# Nanobody recognition of a Reinekea TIGR01244 family phosphatase

The target was a TIGR01244 family phosphatase from Reinekea, and the sequence used may represent one domain of the protein.

Target sequence: MSWTQIADNYFVSPQITLADVEEASRQGFDTIICNRPDAEDPGQPTFEEISAAATRAGMACIHIPMVNINISSAQVEALKPIVAEDKKVLAYCRSGRRSAVLFEATTQG

The site centred on a helical stretch of the target running from Arg97 to Gln108. Beside it lay strand residues Thr4, Ile6 and Val12, and a loop bearing Ile69, Asn70 and Ile71. The binder was a nanobody of 118 residues, numbered sequentially along the chain rather than by an antibody scheme.

Starting nanobody: QVKLEESGGGLVQAGGSLRLSCAASGSINSNILRGWFRQAPGKEREFVADILWRFGFGYYADSVKGRFTIYRDNYKNTVYLQMNSLKPEDTAVYYCNAKNIYRQKRYWGQGTQVTVSS

Co-folded model of the target and the binder:
Amino acid sequence: MSWTQIADNYFVSPQITLADVEEASRQGFDTIICNRPDAEDPGQPTFEEISAAATRAGMACIHIPMVNINISSAQVEALKPIVAEDKKVLAYCRSGRRSAVLFEATTQG
Amino acid sequence: QVKLEESGGGLVQAGGSLRLSCAASGSINSNILRGWFRQAPGKEREFVADILWRFGFGYYADSVKGRFTIYRDNYKNTVYLQMNSLKPEDTAVYYCNAKNIYRQKRYWGQGTQVTVSS
Repeated sequence: MSWTQIADNYFVSPQITLADVEEASRQGFDTIICNRPDAEDPGQPTFEEISAAATRAGMACIHIPMVNINISSAQVEALKPIVAEDKKVLAYCRSGRRSAVLFEATTQG
Repeated sequence: QVKLEESGGGLVQAGGSLRLSCAASGSINSNILRGWFRQAPGKEREFVADILWRFGFGYYADSVKGRFTIYRDNYKNTVYLQMNSLKPEDTAVYYCNAKNIYRQKRYWGQGTQVTVSS
């Protein structure tokens, strides 16, 4: 896997597959965060599909959708408790860009 | 009040390389996207690349992936664009850009001309 590590326990990725969910479990990830709204592209796995796979693999899966890189306070507040815990996180969107932007916004206060 | 000053543009043959620099001064903070847009004659300004300042996450337009590299130097408050394997289609005025990730507003440099000849 070539997911991008941006902090000790925080990784970002382009759109993941159901196979990637299983690989994340094998690599010891605790939580998957989906920063992608459903139906952005044809053939995109829905949040529900990814979440079901994550649950089967023993991971939490959380939806914090972002339509663009402009951050809302609600998105930051939703991510804060996850960042505050020492959990290994894989966050994704179409390219990983939105996921990385939200993490930086959340860790800056 | 952000001031952005580009340098490094010039004339180069196809296949060549250039490195653009953009120094920032004024009230620029962390949580900033820093990067580059370009505008060719008769075309709209288009995104080239940017970097998320604190963690160094870079993002590229498809047309430049694998040829251009963006990186930063925190000490000098400067972002660089290394442009390799240049093509005539890369000819444009390159504008340095900064954007606070909480805001829509972008700050622009004056632009630097890059000309790629055959």

In the starting model, the binder's CDR2 lay across the helix and strands, with its Asp50 forming a salt bridge to target Arg97. CDR1 met target Gln108, while CDR3 reached target Ala105 and Asn70. All structures and outcomes described here were computed, and none was measured.

## K99F

Replacing the binder's Lys99 with phenylalanine made the modelled interface deteriorate. This CDR3 lysine had only grazed target Asn70. The candidate could not be placed reliably on the target, so no new contacts were available to explain the decline, and the starting design was retained.

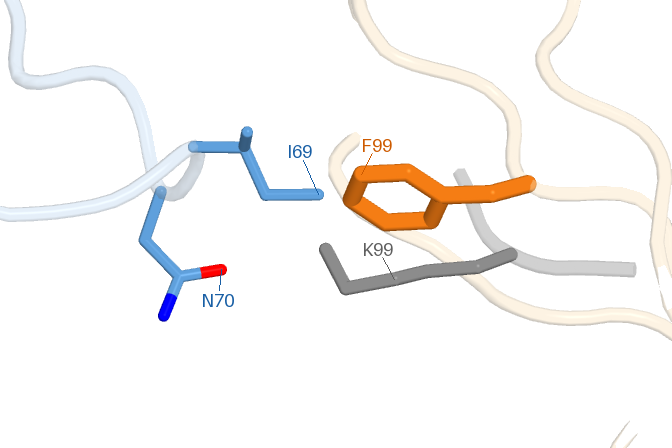
The K99F replacement near target Ile69 and Asn70, with the old side chain in gray, the new one in orange and target residues in blue. The close-ups each come from a single predicted structure, whose polar contacts are dashed; only those that persist from model to model count as bonds in the text.

## L52N

With L52N in CDR2, the nanobody was less likely to bind, by the model. Leu52 had rested against Ala100, Val101 and Glu104 of the target helix, whereas the asparagine candidate found no dependable pose. A small polar amide was probably a poor partner for the nonpolar alanine and valine. Leucine stayed.

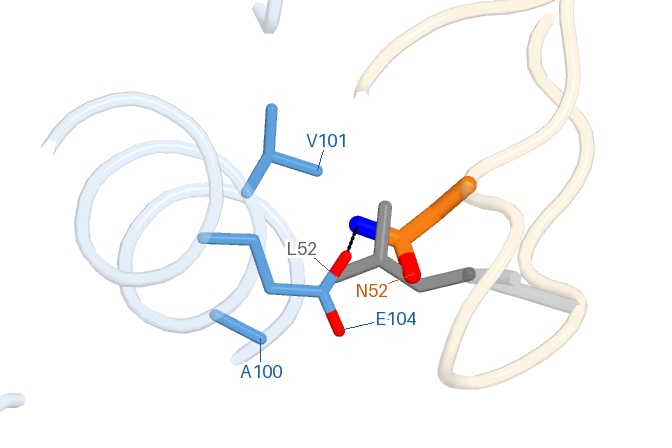
The L52N replacement beside target Ala100, Val101 and Glu104.

## F57L/K99F/Y102L

These three replacements together improved the modelled interface greatly. In CDR2, Phe57 had spread across target Thr4, Val12, Gly96, Arg97 and Ala100, but the smaller leucine kept only Thr4. In CDR3, Phe99 settled against target Ile69, a hydrophobic pairing that the lysine had not made. Leu102 gave up the tyrosine's hydrogen bond to the backbone of target Ala105 and lay against Ala105 and Gly109.

Other contacts shifted too. The binder's framework Phe47 met target Arg97, its Tyr59 reached Ser95, and its Arg54 exchanged a backbone hydrogen bond to Glu104 for a salt bridge. Its Leu52 lost touch with target Val101 and Glu104.

No single replacement could be credited, although the earlier decline with K99F alone suggested that its effect depended on the other changes. This candidate became the best design so far.

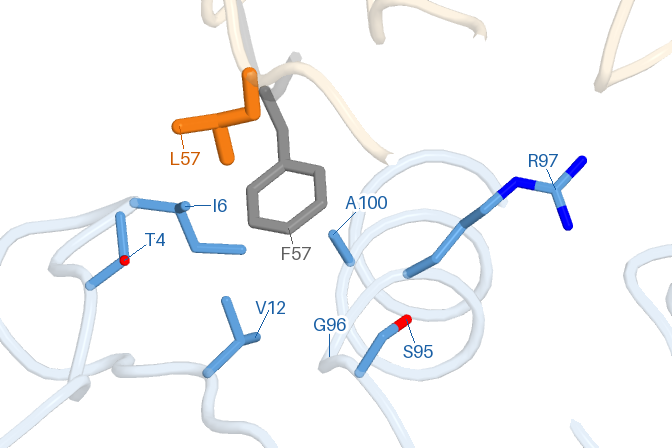
The F57L replacement with target Thr4, Ile6, Val12, Ser95, Gly96, Arg97 and Ala100.

## F99Y

F99Y left the modelled interface about as good as before. Tyrosine preserved the ring's contact with target Ile69 and added a hydrogen bond to Asn70. Elsewhere, the binder's Asn31 gained a backbone hydrogen bond with target Glu104, while its Ile101 lost contact with Ala105. These changes may have cancelled out, and Phe99 was kept.

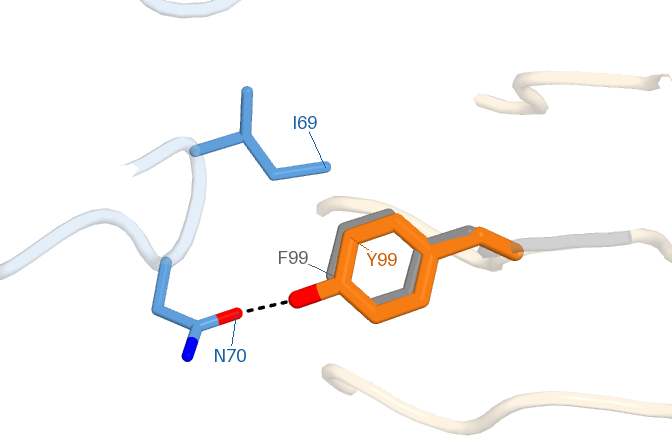
The F99Y replacement beside target Ile69 and Asn70.

## Q104I

The modelled interface deteriorated sharply when the binder's Gln104 became isoleucine. This CDR3 glutamine had leaned on target Asn70 and formed a hydrogen bond to the backbone of Ile71. Isoleucine could not make that bond, but without a trustworthy pose it was unclear whether this or the side chain's shape mattered. The replacement was dropped.

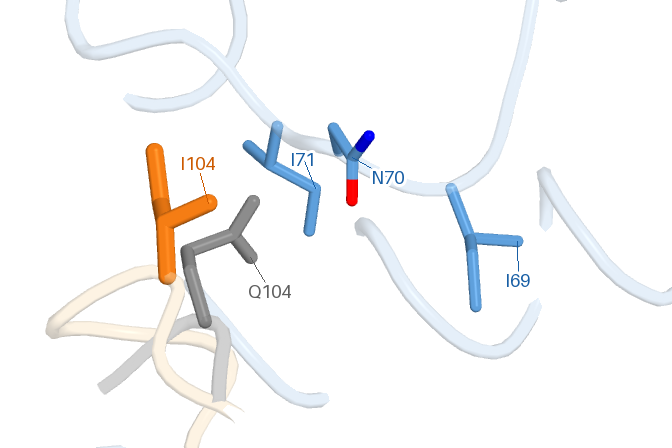
The Q104I replacement near target Ile69, Asn70 and Ile71.

## L52F

Phenylalanine at binder position 52 made binding more likely, by the model. The leucine had by now been touching only target Ala100, and the larger ring reached Val101 as well. The binder's Tyr59 gained a hydrogen bond to the backbone of target Gly96, while its Ile101 lost contact with target Val101. Together with the asparagine result, this suggested that the patch rewarded nonpolar coverage. L52F was carried forward.

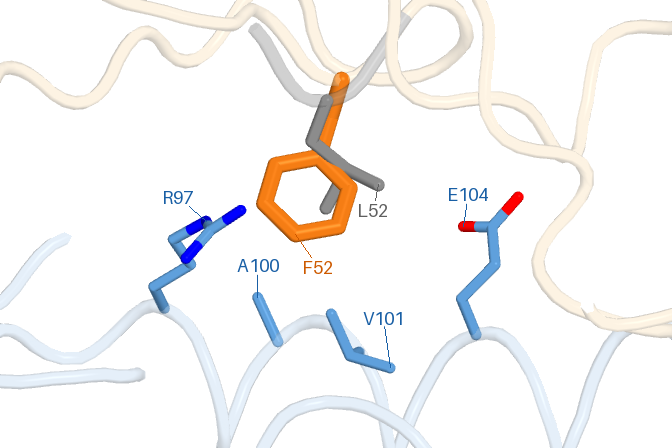
The L52F replacement with target Arg97, Ala100, Val101 and Glu104.

## I32F

I32F, in CDR1, improved the modelled interface again. Neither isoleucine nor phenylalanine made a steady contact with the target, so contacts did not explain the gain. An influence on the loop's shape was one possibility. Phe32 joined the best design so far.

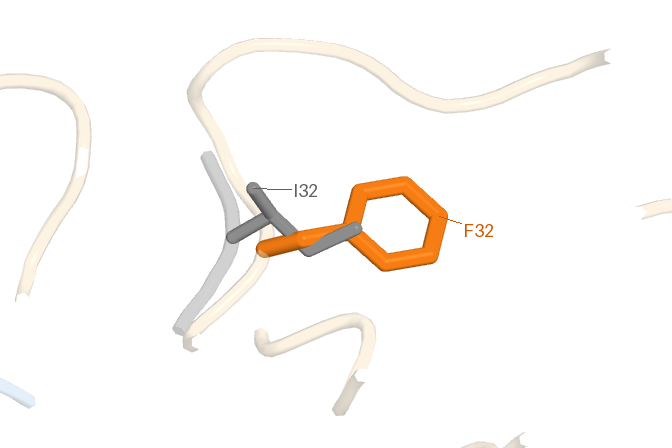
The I32F replacement, with no target residue close enough to be drawn.

## I101K

The I101K candidate was much less likely to bind, by the model. In CDR3, Ile101 had packed against target Glu104 and Ala105. Lysine formed a salt bridge with Glu104 and touched target Val101, but left Ala105. The binder's Phe52 and Phe55 also gained contact with Glu104.

The new ion pair may have been poor compensation for losing isoleucine's fit, especially as the binder's Arg54 had already been paired with that glutamate. Ile101 was retained.

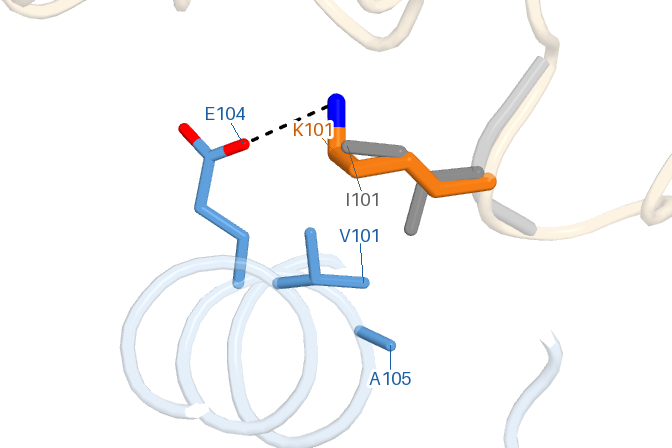
The I101K replacement beside target Val101, Glu104 and Ala105.

## N31Q

Lengthening the binder's Asn31 to glutamine caused the modelled interface to deteriorate. Both CDR1 residues lay against target Gln108, and glutamine added a hydrogen bond to its backbone. The contacts therefore gave no clear reason for the loss, though a longer side chain may have been harder to accommodate. It was not adopted.

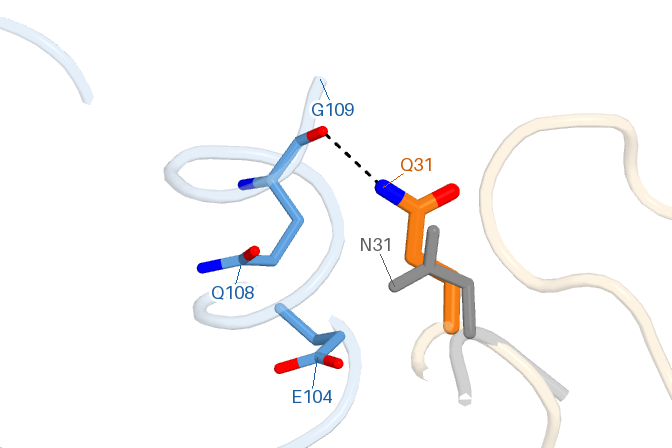
The N31Q replacement near target Glu104, Gln108 and Gly109.

## Y59R/L102F/Q104K

This combination made binding far less likely, by the model, and gave no reliable pose. The binder's Tyr59 had covered target Ser95, Gly96 and Arg97, with a hydrogen bond to the Gly96 backbone. Its Leu102 had fitted against target Ala105, Gln108 and Gly109, and its Gln104 had engaged Asn70 and Ile71.

Arginine at position 59 would have brought positive charge close to target Arg97, a plausible source of repulsion. The effects could not be separated, however, and all three replacements were discarded.

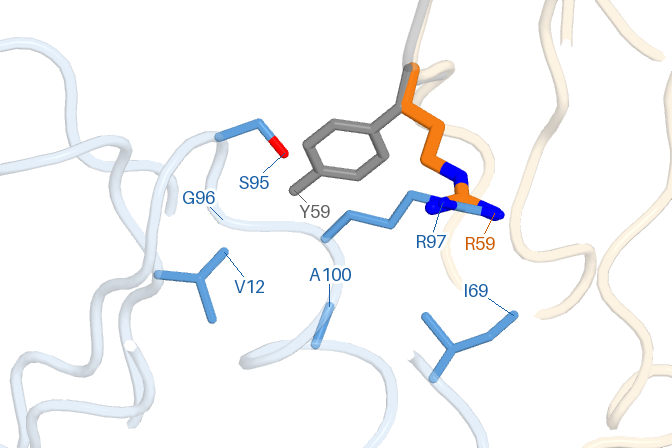
The Y59R replacement, with the variant laid onto the earlier design's pose, near target Val12, Ile69, Ser95, Gly96, Arg97 and Ala100.

## N31S

Shortening the binder's Asn31 to serine made no appreciable difference to the modelled interface. Contact with target Gln108 gave way to a hydrogen bond with Glu104, apparently an even exchange. The best design so far kept its asparagine.

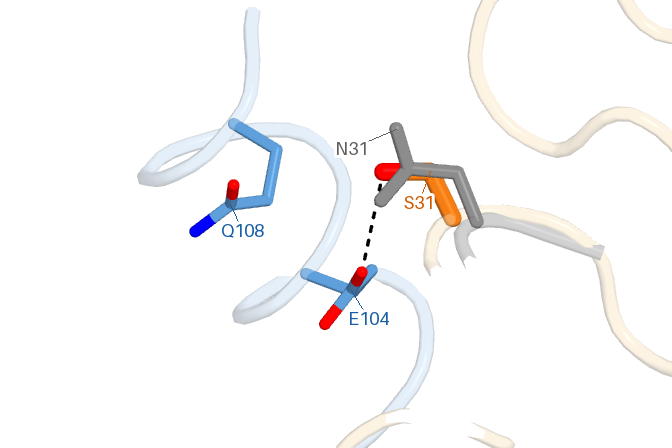
The N31S replacement with target Glu104 and Gln108.

## N31S/Q104V

When N31S was paired with Q104V, the modelled interface improved. The binder's Ser31 again formed a hydrogen bond with target Glu104. Its Val104 packed against target Asn70 and Ile71, giving up glutamine's bond to the Ile71 backbone.

Since N31S alone had been neutral, the gain pointed to valine, by itself or in concert with serine. The lost hydrogen bond was evidently dispensable here. Isoleucine's poor showing may instead have reflected its extra bulk, although it had been tried in an earlier design. Both replacements were carried forward.

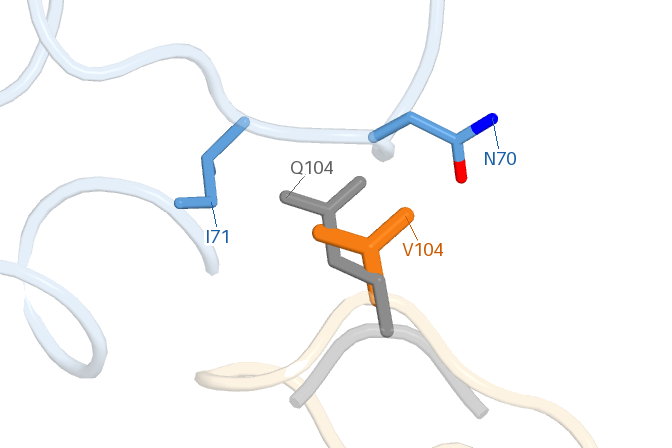
The Q104V replacement beside target Asn70 and Ile71.

## L33I/F52W

A large deterioration of the modelled interface followed L33I/F52W. Leu33 in CDR1 had only brushed target Ile69 and Val101, while the binder's Phe52 had covered Ala100 and Val101. The candidate had no dependable pose. Tryptophan may have outgrown the available space, but the altered branching at position 33 could also have been responsible. Neither was kept.

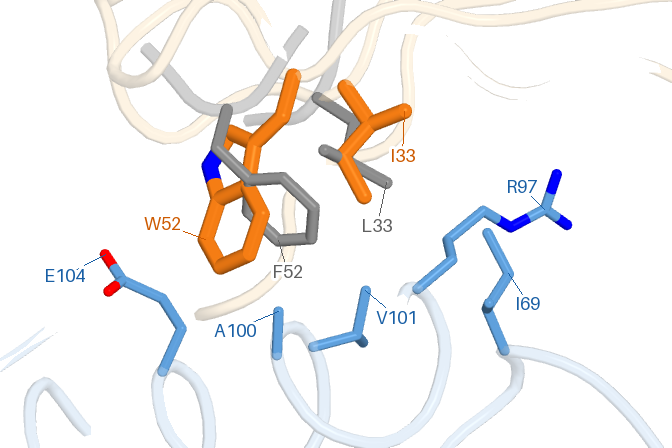
The F52W and L33I replacements with target Ile69, Arg97, Ala100, Val101 and Glu104.

## S30L

With leucine in place of Ser30, the nanobody was more likely to bind, by the model. Both side chains at this CDR1 position made only marginal contact with target Glu104, leaving the gain unexplained by direct interactions. The candidate became the best design so far.

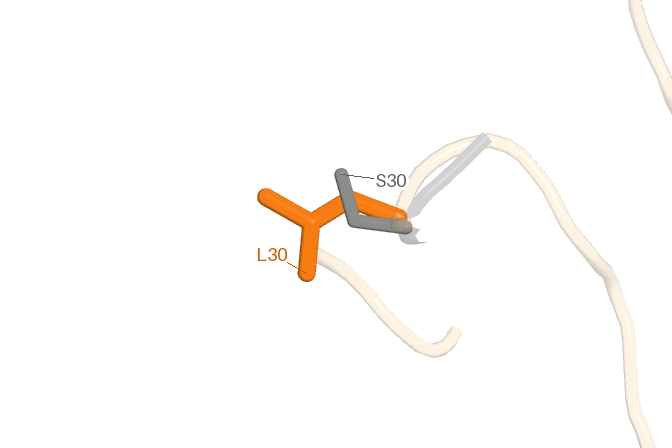
The S30L replacement, with no target residue near enough to be shown.

## I101V

Trimming the binder's Ile101 to valine led to a deterioration in the modelled interface. Valine kept the contacts with target Glu104 and Ala105 and added target Val101. However, the binder's Phe52 shifted from target Arg97 toward Glu104, and its Leu102 lost Gly109. As with lysine, the result suggested that isoleucine's particular shape suited this part of the helix, and it was retained.

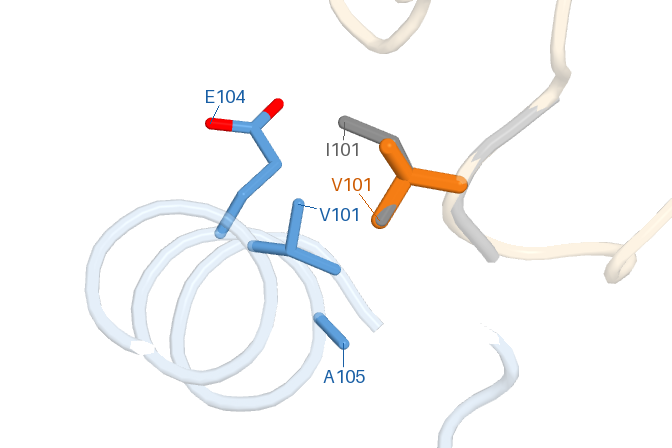
The I101V replacement beside target Val101, Glu104 and Ala105.

## L33E/Y59F

By the model, L33E/Y59F was far less likely to bind, and it could not be positioned reliably. The binder's Leu33 had lain at the fringe of target Ile69, Arg97 and Val101, and its Tyr59 had packed along Ser95, Gly96 and Arg97. Glutamate may have placed a charge in largely nonpolar surroundings, while phenylalanine removed the tyrosine hydroxyl. Neither effect was isolated, and both replacements were dropped.

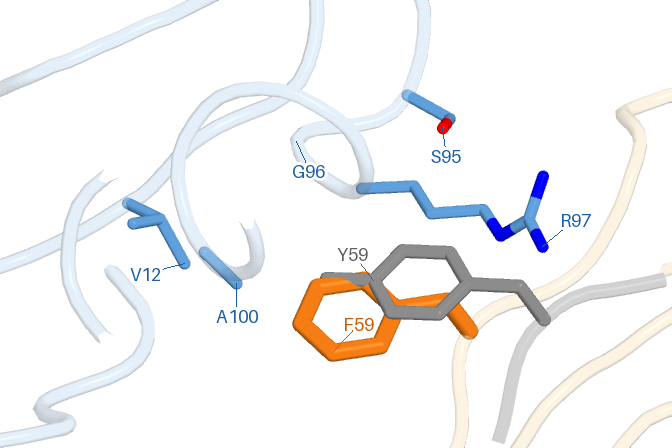
The Y59F replacement near target Val12, Ser95, Gly96, Arg97 and Ala100.

## The resulting design and the target's preferences

The best design overall carried S30L/N31S/I32F/L52F/F57L/K99F/Y102L/Q104V. Its predicted interface was confident and greatly improved over the starting one.

Final nanobody: QVKLEESGGGLVQAGGSLRLSCAASGSINLSFLRGWFRQAPGKEREFVADIFWRFGLGYYADSVKGRFTIYRDNYKNTVYLQMNSLKPEDTAVYYCNAFNILRVKRYWGQGTQVTVSS

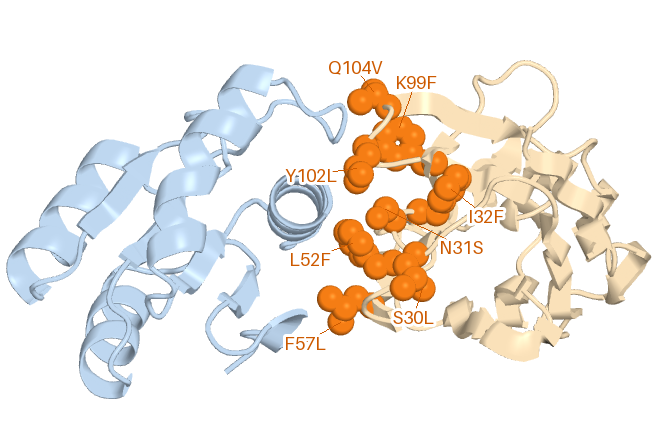
The whole final complex, with the target in pale blue, the binder in pale orange and side chains that differ from the start as orange spheres.

The predictions favored well-fitted nonpolar side chains along the target helix: binder Phe52 over Ala100 and Val101, Ile101 against Glu104 and Ala105, and Leu102 toward Gly109. At the neighbouring target loop, they favored an aromatic residue at binder position 99 against Ile69 and a compact valine at 104 against Asn70 and Ile71. Binder Phe55 and Leu57 covered target Ile6 and Thr4. Leu57, Phe99 and Leu102 were supported only as a group, while Leu30 and Phe32 helped without evident contacts.

The target's charges had complementary partners in the favored model. Arg97 paired with binder Asp50 and was flanked by Phe47 and Tyr59, although the binder's like-charged Arg106 remained nearby. Target Glu104 paired with binder Arg54 and accepted a hydrogen bond from Ser31.

The predictions disfavored asparagine at binder position 52, glutamine at 31, lysine or valine at 101 and isoleucine at 104. Changes at 33 and 59, and tryptophan at 52, fared badly only in combinations, so those warnings were less certain. Overall, the model favored close nonpolar fit, and an extra hydrogen bond or salt bridge was no guarantee of improvement.